# Side-chain replacements in a minibinder against a hydrogenase maturation protease

The target was the hydrogenase maturation protease from Thermoplasmata.

Target sequence: MNLVVFLGSNRGDDSAGHECYKKAISRINARLIFLGTDIFEIFRKYENEKKVIVVDAFYGAEDIIHLKNDEIFKLESRSEHAHYISPVEALKILNEIGFSPKELHLIGIPAKSFDKITYTDEIIEKAIKKVEEILVL

Starting binder: NLEGLSPEERRRAFAALIGRLIRYFNRVVRRRLREAGPGNAFVRRRIAEAQVSFRRFLGHAIARFRRSQ

Backbone model:
């Protein structure tokens, strides 16, 4: 079985992952969990799923970001919100302490603001479609 | 039993600790920015410096943990 993890807060664009979770929960054939802002809980929740997909807001992107395995770890973290530990940084740390699923994917939903929601239903649907595509393969 | 932890249990405990430190750091940073307002360059620079130090601290802690496994 596969695992899809959604992250987010209730602040502006940082809510994109939760919105994605709510729309995906009745639709995607995988184990879906929402971890809020605590991605490190994935270590306790992980049940050796073959594919793990992490969905979160990705500040500075203009479109959906999809990174797989080492692509996640090669990306230099340059957040315009430098005061925030990014999902890329968190996944690097998790990997270094032993979280190494066979396939790890990061889906980044473009995010611009902690004060306002700027994402559209269209971009959320695009994120869900990307998750579905990864799960079929 | 802290001394009876398996390697897997030790990894989970360390991950939980790292998670708590990051959440605490992010909460403190967000509070400082909110209190100072968007135009306070001094506070923003001090926060950027703190993030560099915090990331360095995390790197050292992770390296030490990995050597102990």
């Amino acid at each position: 079985m596969n695992l899809v993890v959604f992250l987010g807060s209730n602040r502006g664009d940082d809510s994109a992952g939760h919105e994605c979770y709510k729309k995906a929960i009745s639709r995607i054939n995988a184990r879906l969990i929402f971890l809020g802002t605590d991605i490190f809980e994935i270590f306790r929740k992980y049940e050796n799923e073959k594919k793990v997909i992490v969905v979160d807001a990705f500040y500075g992107a203009e479109d959906i970001i999809h990174l797989k395995n080492d692509e996640i770890f090669k990306l230099e973290s340059r957040s315009e919100h430098a005061h925030y530990i990014s999902p890329v940084e968190a996944l690097k740390i998790l990997n270094e302490i032993g979280f190494s699923p066979k396939e790890l994917h990061l889906i980044g939903i473009p995010a611009k603001s902690f004060d306002k929601i700027t994402y559209t239903d269209e971009i959320i649907e695009k994120a869900i479609k990307k998750v579905e595509e990864i799960l079929v393969l | 039993n802290l001394e009876g932890l398996s390697p897997e249990e030790r990894r989970r405990a360390f991950a939980a600790l790292i998670g708590r430190l990051i959440r605490y750091f992010n909460r403190v940073v967000r509070r400082r920015l909110r209190e100072a307002g968007p135009g306070n360059a001094f506070v923003r620079r001090r926060i950027a410096e703190a993030q560099v130090s915090f990331r360095r601290f995390l790197g050292h802690a992770i390296a030490r943990f990995r050597r102990s496994q």

All structures and binding effects described here were predicted by computation, and none was measured experimentally.

## Trial 1: L33->V

In the starting binder, which served as the first reference, L33 on helix 1 rested against target H83. The L33->V variant was predicted to bind about as well as the reference and was not kept. Valine made no lasting contact with the target, suggesting that this particular contact with H83 contributed little.

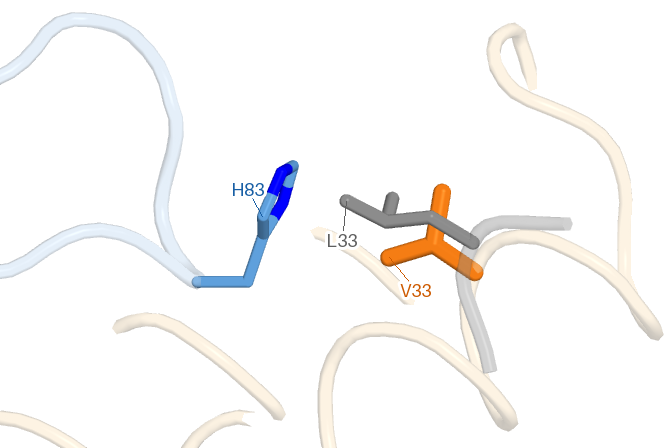
L33->V beside target H83, with the old side chain gray, the new one orange and target residues blue. Only one of the repeated predictions is pictured each time, with dashes for its possible hydrogen bonds; the text counts only contacts that most of the models share.

## Trial 2: R30->N

Binder R30, on helix 1, only grazed target Y84 and F114. With R30->N introduced, the modelled binder became neither tighter nor weaker, and the reference stayed. Asparagine found no stable partner, but there was probably little to lose. Elsewhere, binder R11 reached target I97, while binder R23 stopped packing against target D38.

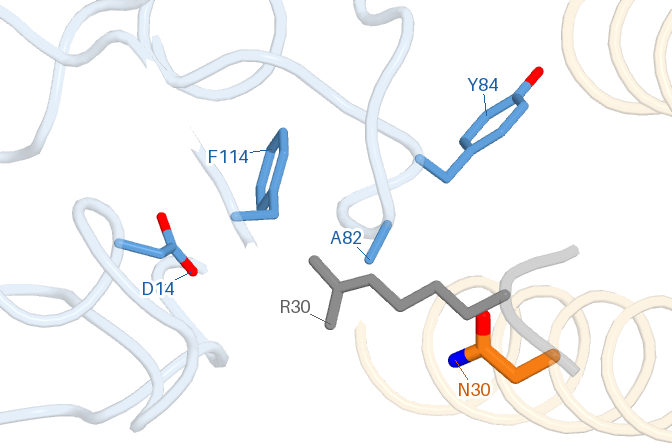
R30->N with target D14, A82, Y84 and F114.

## Trial 3: R30->I/R44->S/R55->W

Binder R30 lightly touched target Y84 and F114. On helix 2, binder R44 brushed target H83, and R55 formed a salt bridge with target E89. In the triple mutant, predicted binding was diminished, so it was set aside. It could not be placed reliably on the target, leaving no contacts to interpret and no single replacement to blame.

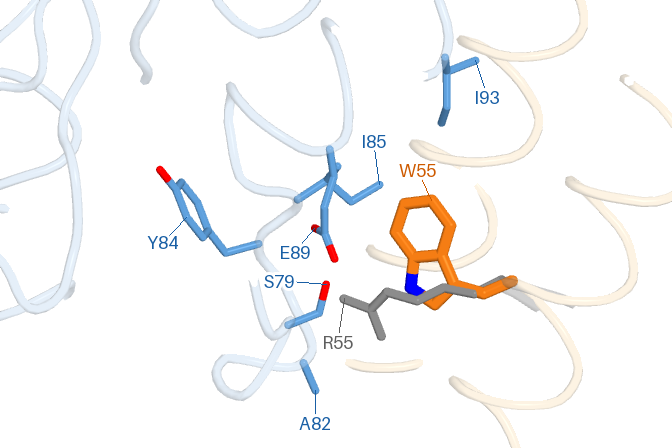
R55->W with target S79, A82, Y84, I85, E89 and I93.

## Trial 4: I22->V

Binder I22, in the middle of helix 1, lay against the hydrophobic target residues F40 and I85. The I22->V variant was predicted to bind more avidly and became the reference. Valine kept both contacts, and binder F54 now also met target I85. Removing one methyl group may have let the two helices settle more closely around this patch.

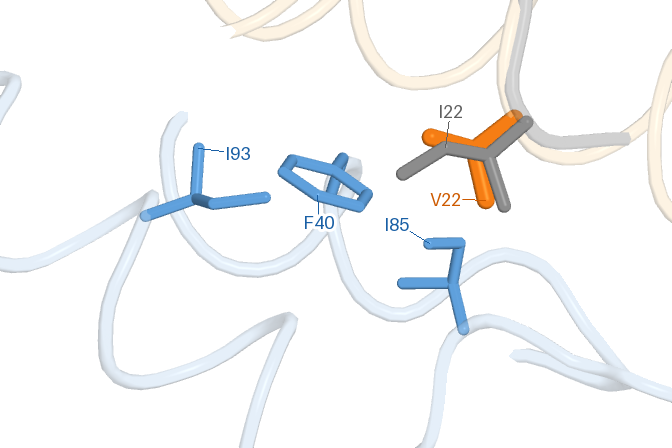
I22->V with target F40, I85 and I93.

## Trial 5: F14->A

The ring of binder F14, on helix 1, sat against target I97. Once F14->A was introduced, the binder was computed to be weaker, and the replacement was dropped. Alanine hardly reached I97. Binder I18 picked up target I93 and I97, but this apparently did not make up for the ring's large nonpolar surface.

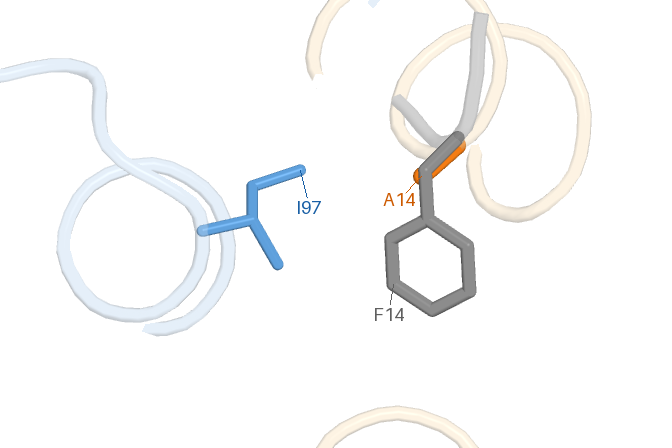
F14->A beside target I97.

## Trial 6: Q51->R

In the reference, binder Q51 on helix 2 made only glancing contact with target S79 and Y84. With Q51->R, predicted binding was greatly enhanced, and this mutant became the reference.

Arginine lay along the target loop formed by A82, H83, Y84 and I85, hydrogen-bonded to the Y84 backbone and formed a salt bridge with target E89. Its length and positive charge probably let it engage the loop and the acidic helix residue together. Other binder residues gained contacts too: R30 with target Y84, R55 with target I93, and R44 through a backbone hydrogen bond to target H83.

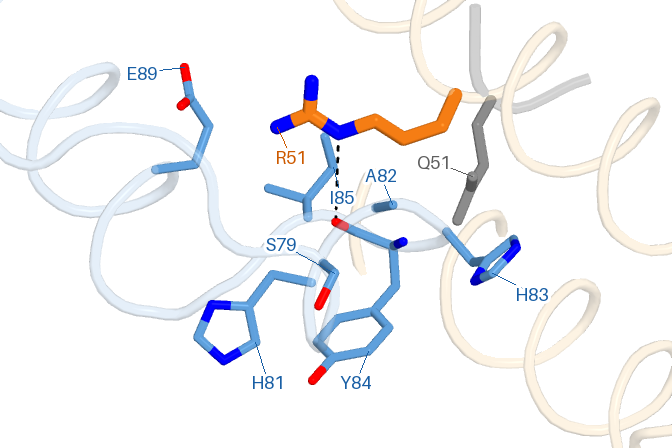
Q51->R with target S79, H81 through I85, and E89.

## Trial 7: R23->Y

Binder R23, on helix 1, leaned on target T37 and D38 and was salt-bridged to the latter. The R23->Y variant was expected to bind less avidly than the reference and was not kept. Tyrosine only skimmed T37. A rigid, uncharged ring was probably a poor partner for the D38 carboxylate.

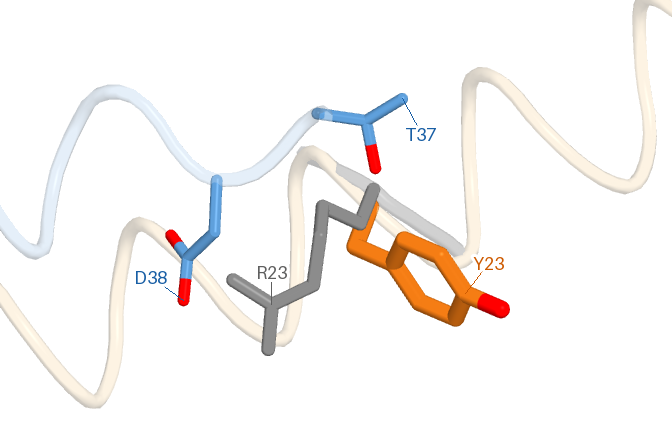
R23->Y with target T37 and D38.

## Trial 8: R55->V

Binder R55 now stretched across target I85, E89 and I93, with salt bridges to E89 and E96. After R55->V, the modelled binder became much weaker, and the reference stayed. Valine retained only a faint contact with I85, and binder R51 no longer packed against target Y84. In this background, R55 seemed to matter both for its charge and for the nonpolar stem that covered the two isoleucines.

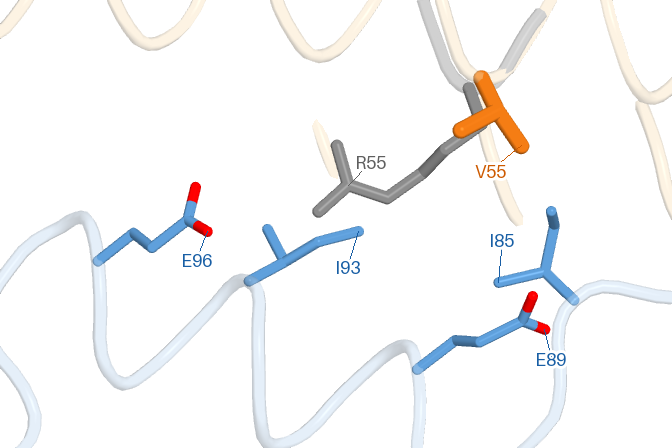
R55->V with target I85, E89, I93 and E96.

## Trial 9: G19->D

Binder G19, on helix 1, was just within reach of target F40. In the G19->D mutant, predicted binding was preserved, and the reference was unchanged. However, the binder adopted a different pose, in which aspartate had no consistent target contact. The result therefore did not show that aspartate fitted the original interface.

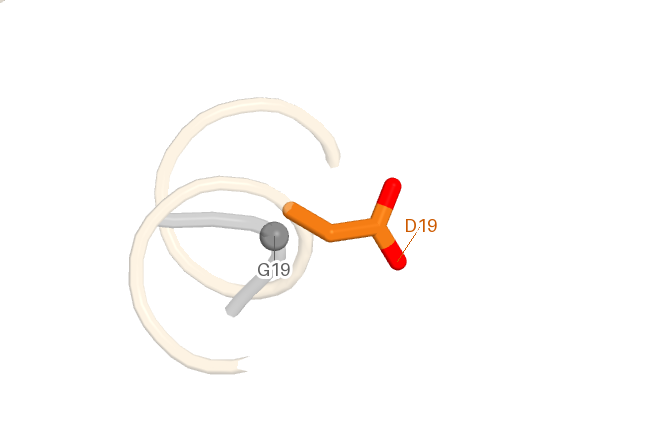
G19->D, with the old binder laid onto the new pose and no target residue close enough to draw.

## Trial 10: R12->F/V22->M/R23->N

All three positions lay on binder helix 1. R12 touched target F43 and R44, V22 touched target F40 and I85, and R23 touched target T37 and paired with D38. The variant was predicted to bind far less avidly than the reference and was discarded.

F12 kept the same neighbours, M22 additionally reached target A90 and I93, and N23 traded the salt bridge for a hydrogen bond to the T37 backbone. Meanwhile, binder R44 and R51 lost their hydrogen bonds to target H83 and Y84, respectively. The longer methionine may have disturbed the fit, but its effect could not be separated from those of the other replacements.

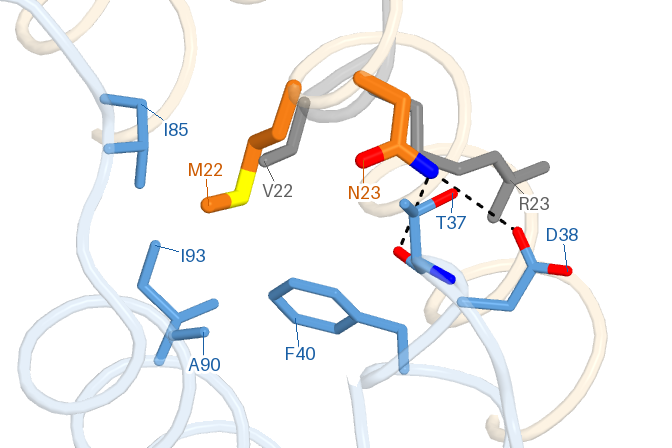
V22->M/R23->N with target T37, D38, F40, I85, A90 and I93.

## Trial 11: R55->A

Binder R55 still covered target I85 and I93 and paired with target E89 and E96. Once R55->A was introduced, the binder was predicted to be much weaker, so arginine stayed. No dependable binding geometry emerged. Losing the arginine's packing and salt bridges was a plausible cause in this reference, though there were no new contacts to check that against.

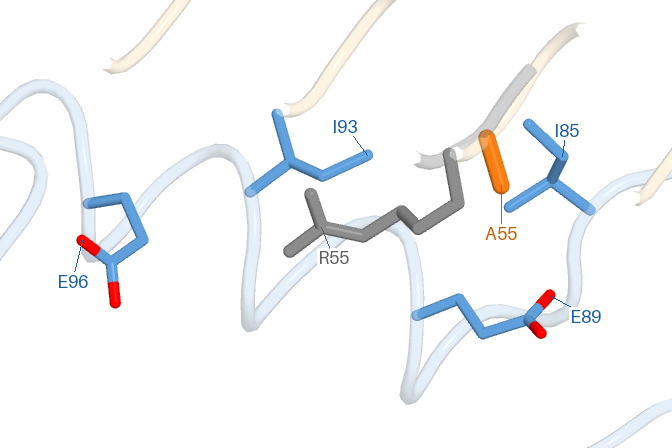
R55->A with target I85, E89, I93 and E96.

## Trial 12: V29->A/R51->K/I62->V

Binder V29, on helix 1, touched target H83. On helix 2, R51 held target A82 through I85 and E89, while I62 met target I93. The triple mutant showed enhanced predicted binding and became the reference.

K51 kept the E89 salt bridge, lay against A82 and Y84, and hydrogen-bonded to the backbones of both target H81 and Y84. A29 scarcely reached H83, and V62 contacted target E96 and I97. Binder R55 lost its packing and salt bridge with E89. Lysine's added backbone bond may have helped, but none of the three replacements was tested alone.

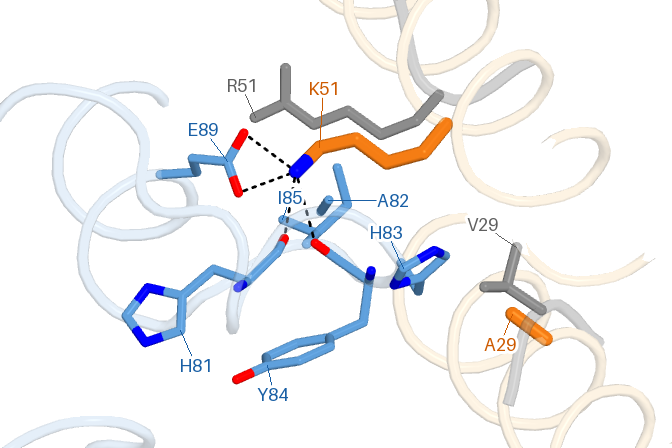
V29->A/R51->K with target H81 through I85 and E89.

## Trial 13: K51->Q

Binder K51 linked the backbones of target H81 and Y84 with the charge of target E89. The K51->Q variant was computed to bind less avidly than the reference and was dropped. Glutamine still lay against the loop and bonded to Y84, but lost the H81 bond and the salt bridge. Although binder R55 paired with E89 again, a positive charge at position 51 itself seemed to be preferred.

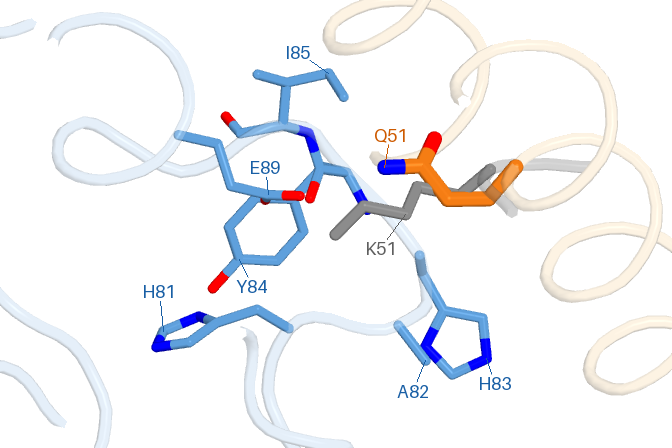
K51->Q with target H81 through I85 and E89.

## Trial 14: G19->A

Binder G19 made slight contact with target D38 and F40. With G19->A in place, the modelled binder became much weaker, and glycine was retained. The new methyl group pressed against F40, while binder R23 lost its packing with target T37 and D38, and binder R12 lost target R44. Glycine probably allowed a close approach of helix 1 that even a methyl group obstructed.

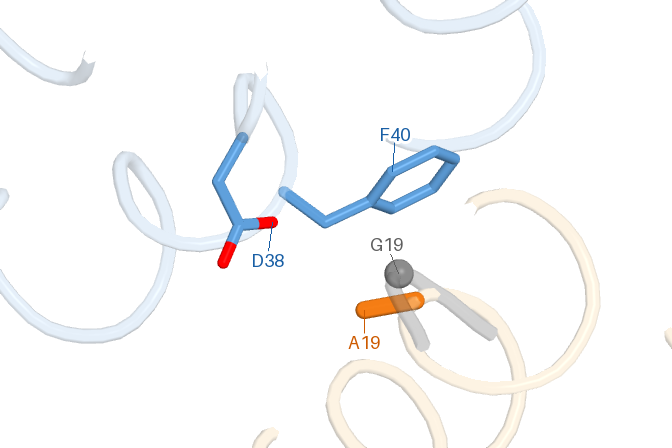
G19->A with target D38 and F40.

## Trial 15: R23->N

Binder R23 lay over target T37 and formed its salt bridge with D38. In the R23->N mutant, computed binding was preserved, and the reference stayed. Asparagine touched D38 and hydrogen-bonded to it. Taken with the tyrosine result, this suggested that a polar contact with D38 mattered more than a full positive charge.

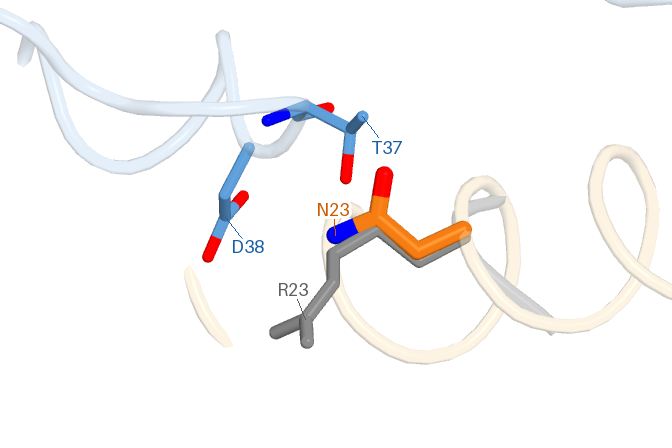
R23->N with target T37 and D38.

## Trial 16: V22->G

Binder V22 nestled against target F40 and I85. The V22->G variant was predicted to bind far less avidly than the reference and was not kept. Glycine held no persistent contact, and the binder shifted: its R11 and R12 both lost target F43, and its R11 also lost target I97. Removing the side chain probably left a gap in the hydrophobic interface and may also have destabilized the helix.

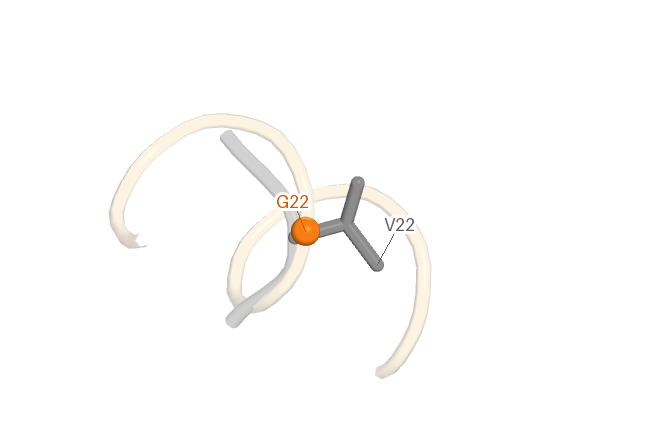
V22->G, with the old binder overlaid on the new pose and no target residue near enough to show.

## Trial 17: R12->A/K51->Q/R55->V

Binder R12 touched target F43 and R44, K51 held the target's H81 to Y84 stretch and E89, and R55 covered target I85 and I93. Once all three were replaced, the binder was expected to be much weaker, and the reference stood.

A12 and V55 made only marginal contacts, and Q51 touched just target A82, without hydrogen bonds or a salt bridge. K51->Q alone had caused a smaller predicted loss, so one or both of the other replacements probably added to it.

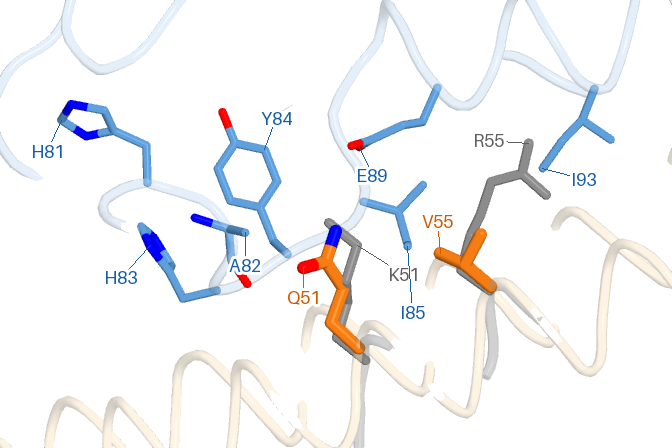
K51->Q/R55->V with target H81 through I85, E89 and I93.

## Trial 18: G19->R

Binder G19 faced target D38 and F40, touching them only lightly. In the G19->R mutant, predicted binding was greatly diminished, so it was rejected. Arginine contacted both residues and formed salt bridges with target D38 and E41, but binder R23 lost its packing with target T37 and D38, and binder R30 lost target F114. As with alanine, crowding was the likely cost, and new charge pairs apparently could not offset it.

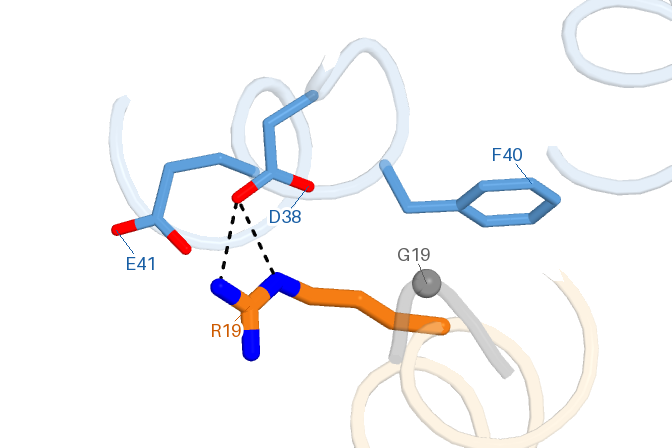
G19->R with target D38, F40 and E41.

## Trial 19: I18->V/R44->Q/R55->G

Binder I18, on helix 1, touched target F40. The backbone of binder R44 hydrogen-bonded to target H83, and binder R55 rested on target I85 and I93. The variant was predicted to bind about as well as the reference and was not adopted.

V18 kept F40, and Q44 kept the backbone bond, which needed no particular side chain. G55 made no lasting contact, and the contacts did not fully explain why that was tolerated. R55 may have mattered less after losing its E89 salt bridge in trial 12, or the accompanying replacements may have compensated.

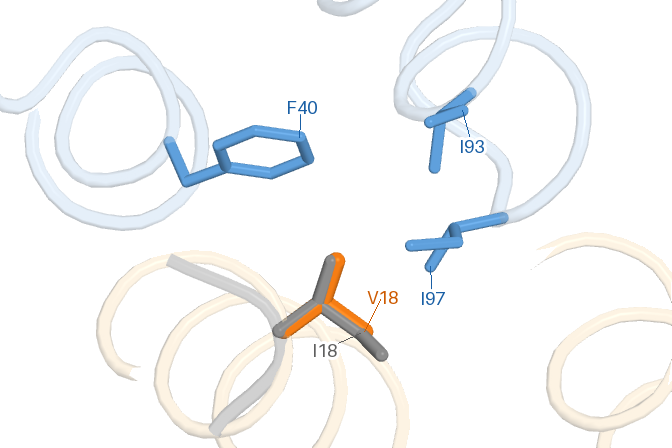
I18->V with target F40, I93 and I97.

## The best design and what the predictions favor

The best design overall was the reference from trial 12: NLEGLSPEERRRAFAALIGRLVRYFNRVARRRLREAGPGNAFVRRRIAEAKVSFRRFLGHAVARFRRSQ

It differed from the start by I22->V/V29->A/Q51->K/I62->V and was predicted to bind far better, with a confidently modelled interface.

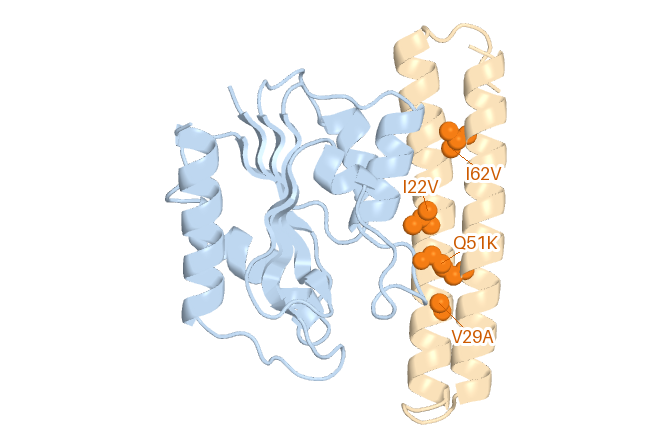
The whole final complex, with the target pale blue, the binder pale orange and the side chains that differ from the start as orange spheres.

The predictions favor a long, positively charged side chain at binder position 51, where it can hydrogen-bond to the backbone of the target loop around Y84 and pair with target E89. Arginine and lysine each outperformed glutamine there.

They also favor a close hydrophobic fit along binder helix 1. That means valine at 22 against target F40 and I85, a large nonpolar residue such as phenylalanine at 14 against target I97, and glycine at 19 to leave room beside target D38 and F40. Position 23 suits a polar partner for D38, either arginine or asparagine. Arginine is the safest choice at 55, over target I85 and I93, although its importance appeared to depend on the rest of the binder. Positions 30 and 33 tolerated the single replacements tried.

The predictions argue against alanine or arginine at 19, glycine at 22, alanine at 14 and tyrosine at 23, and against shortening R55 while it carries salt bridges. Added contacts at one position were no guarantee of better predicted binding, especially when neighbouring binder residues lost theirs.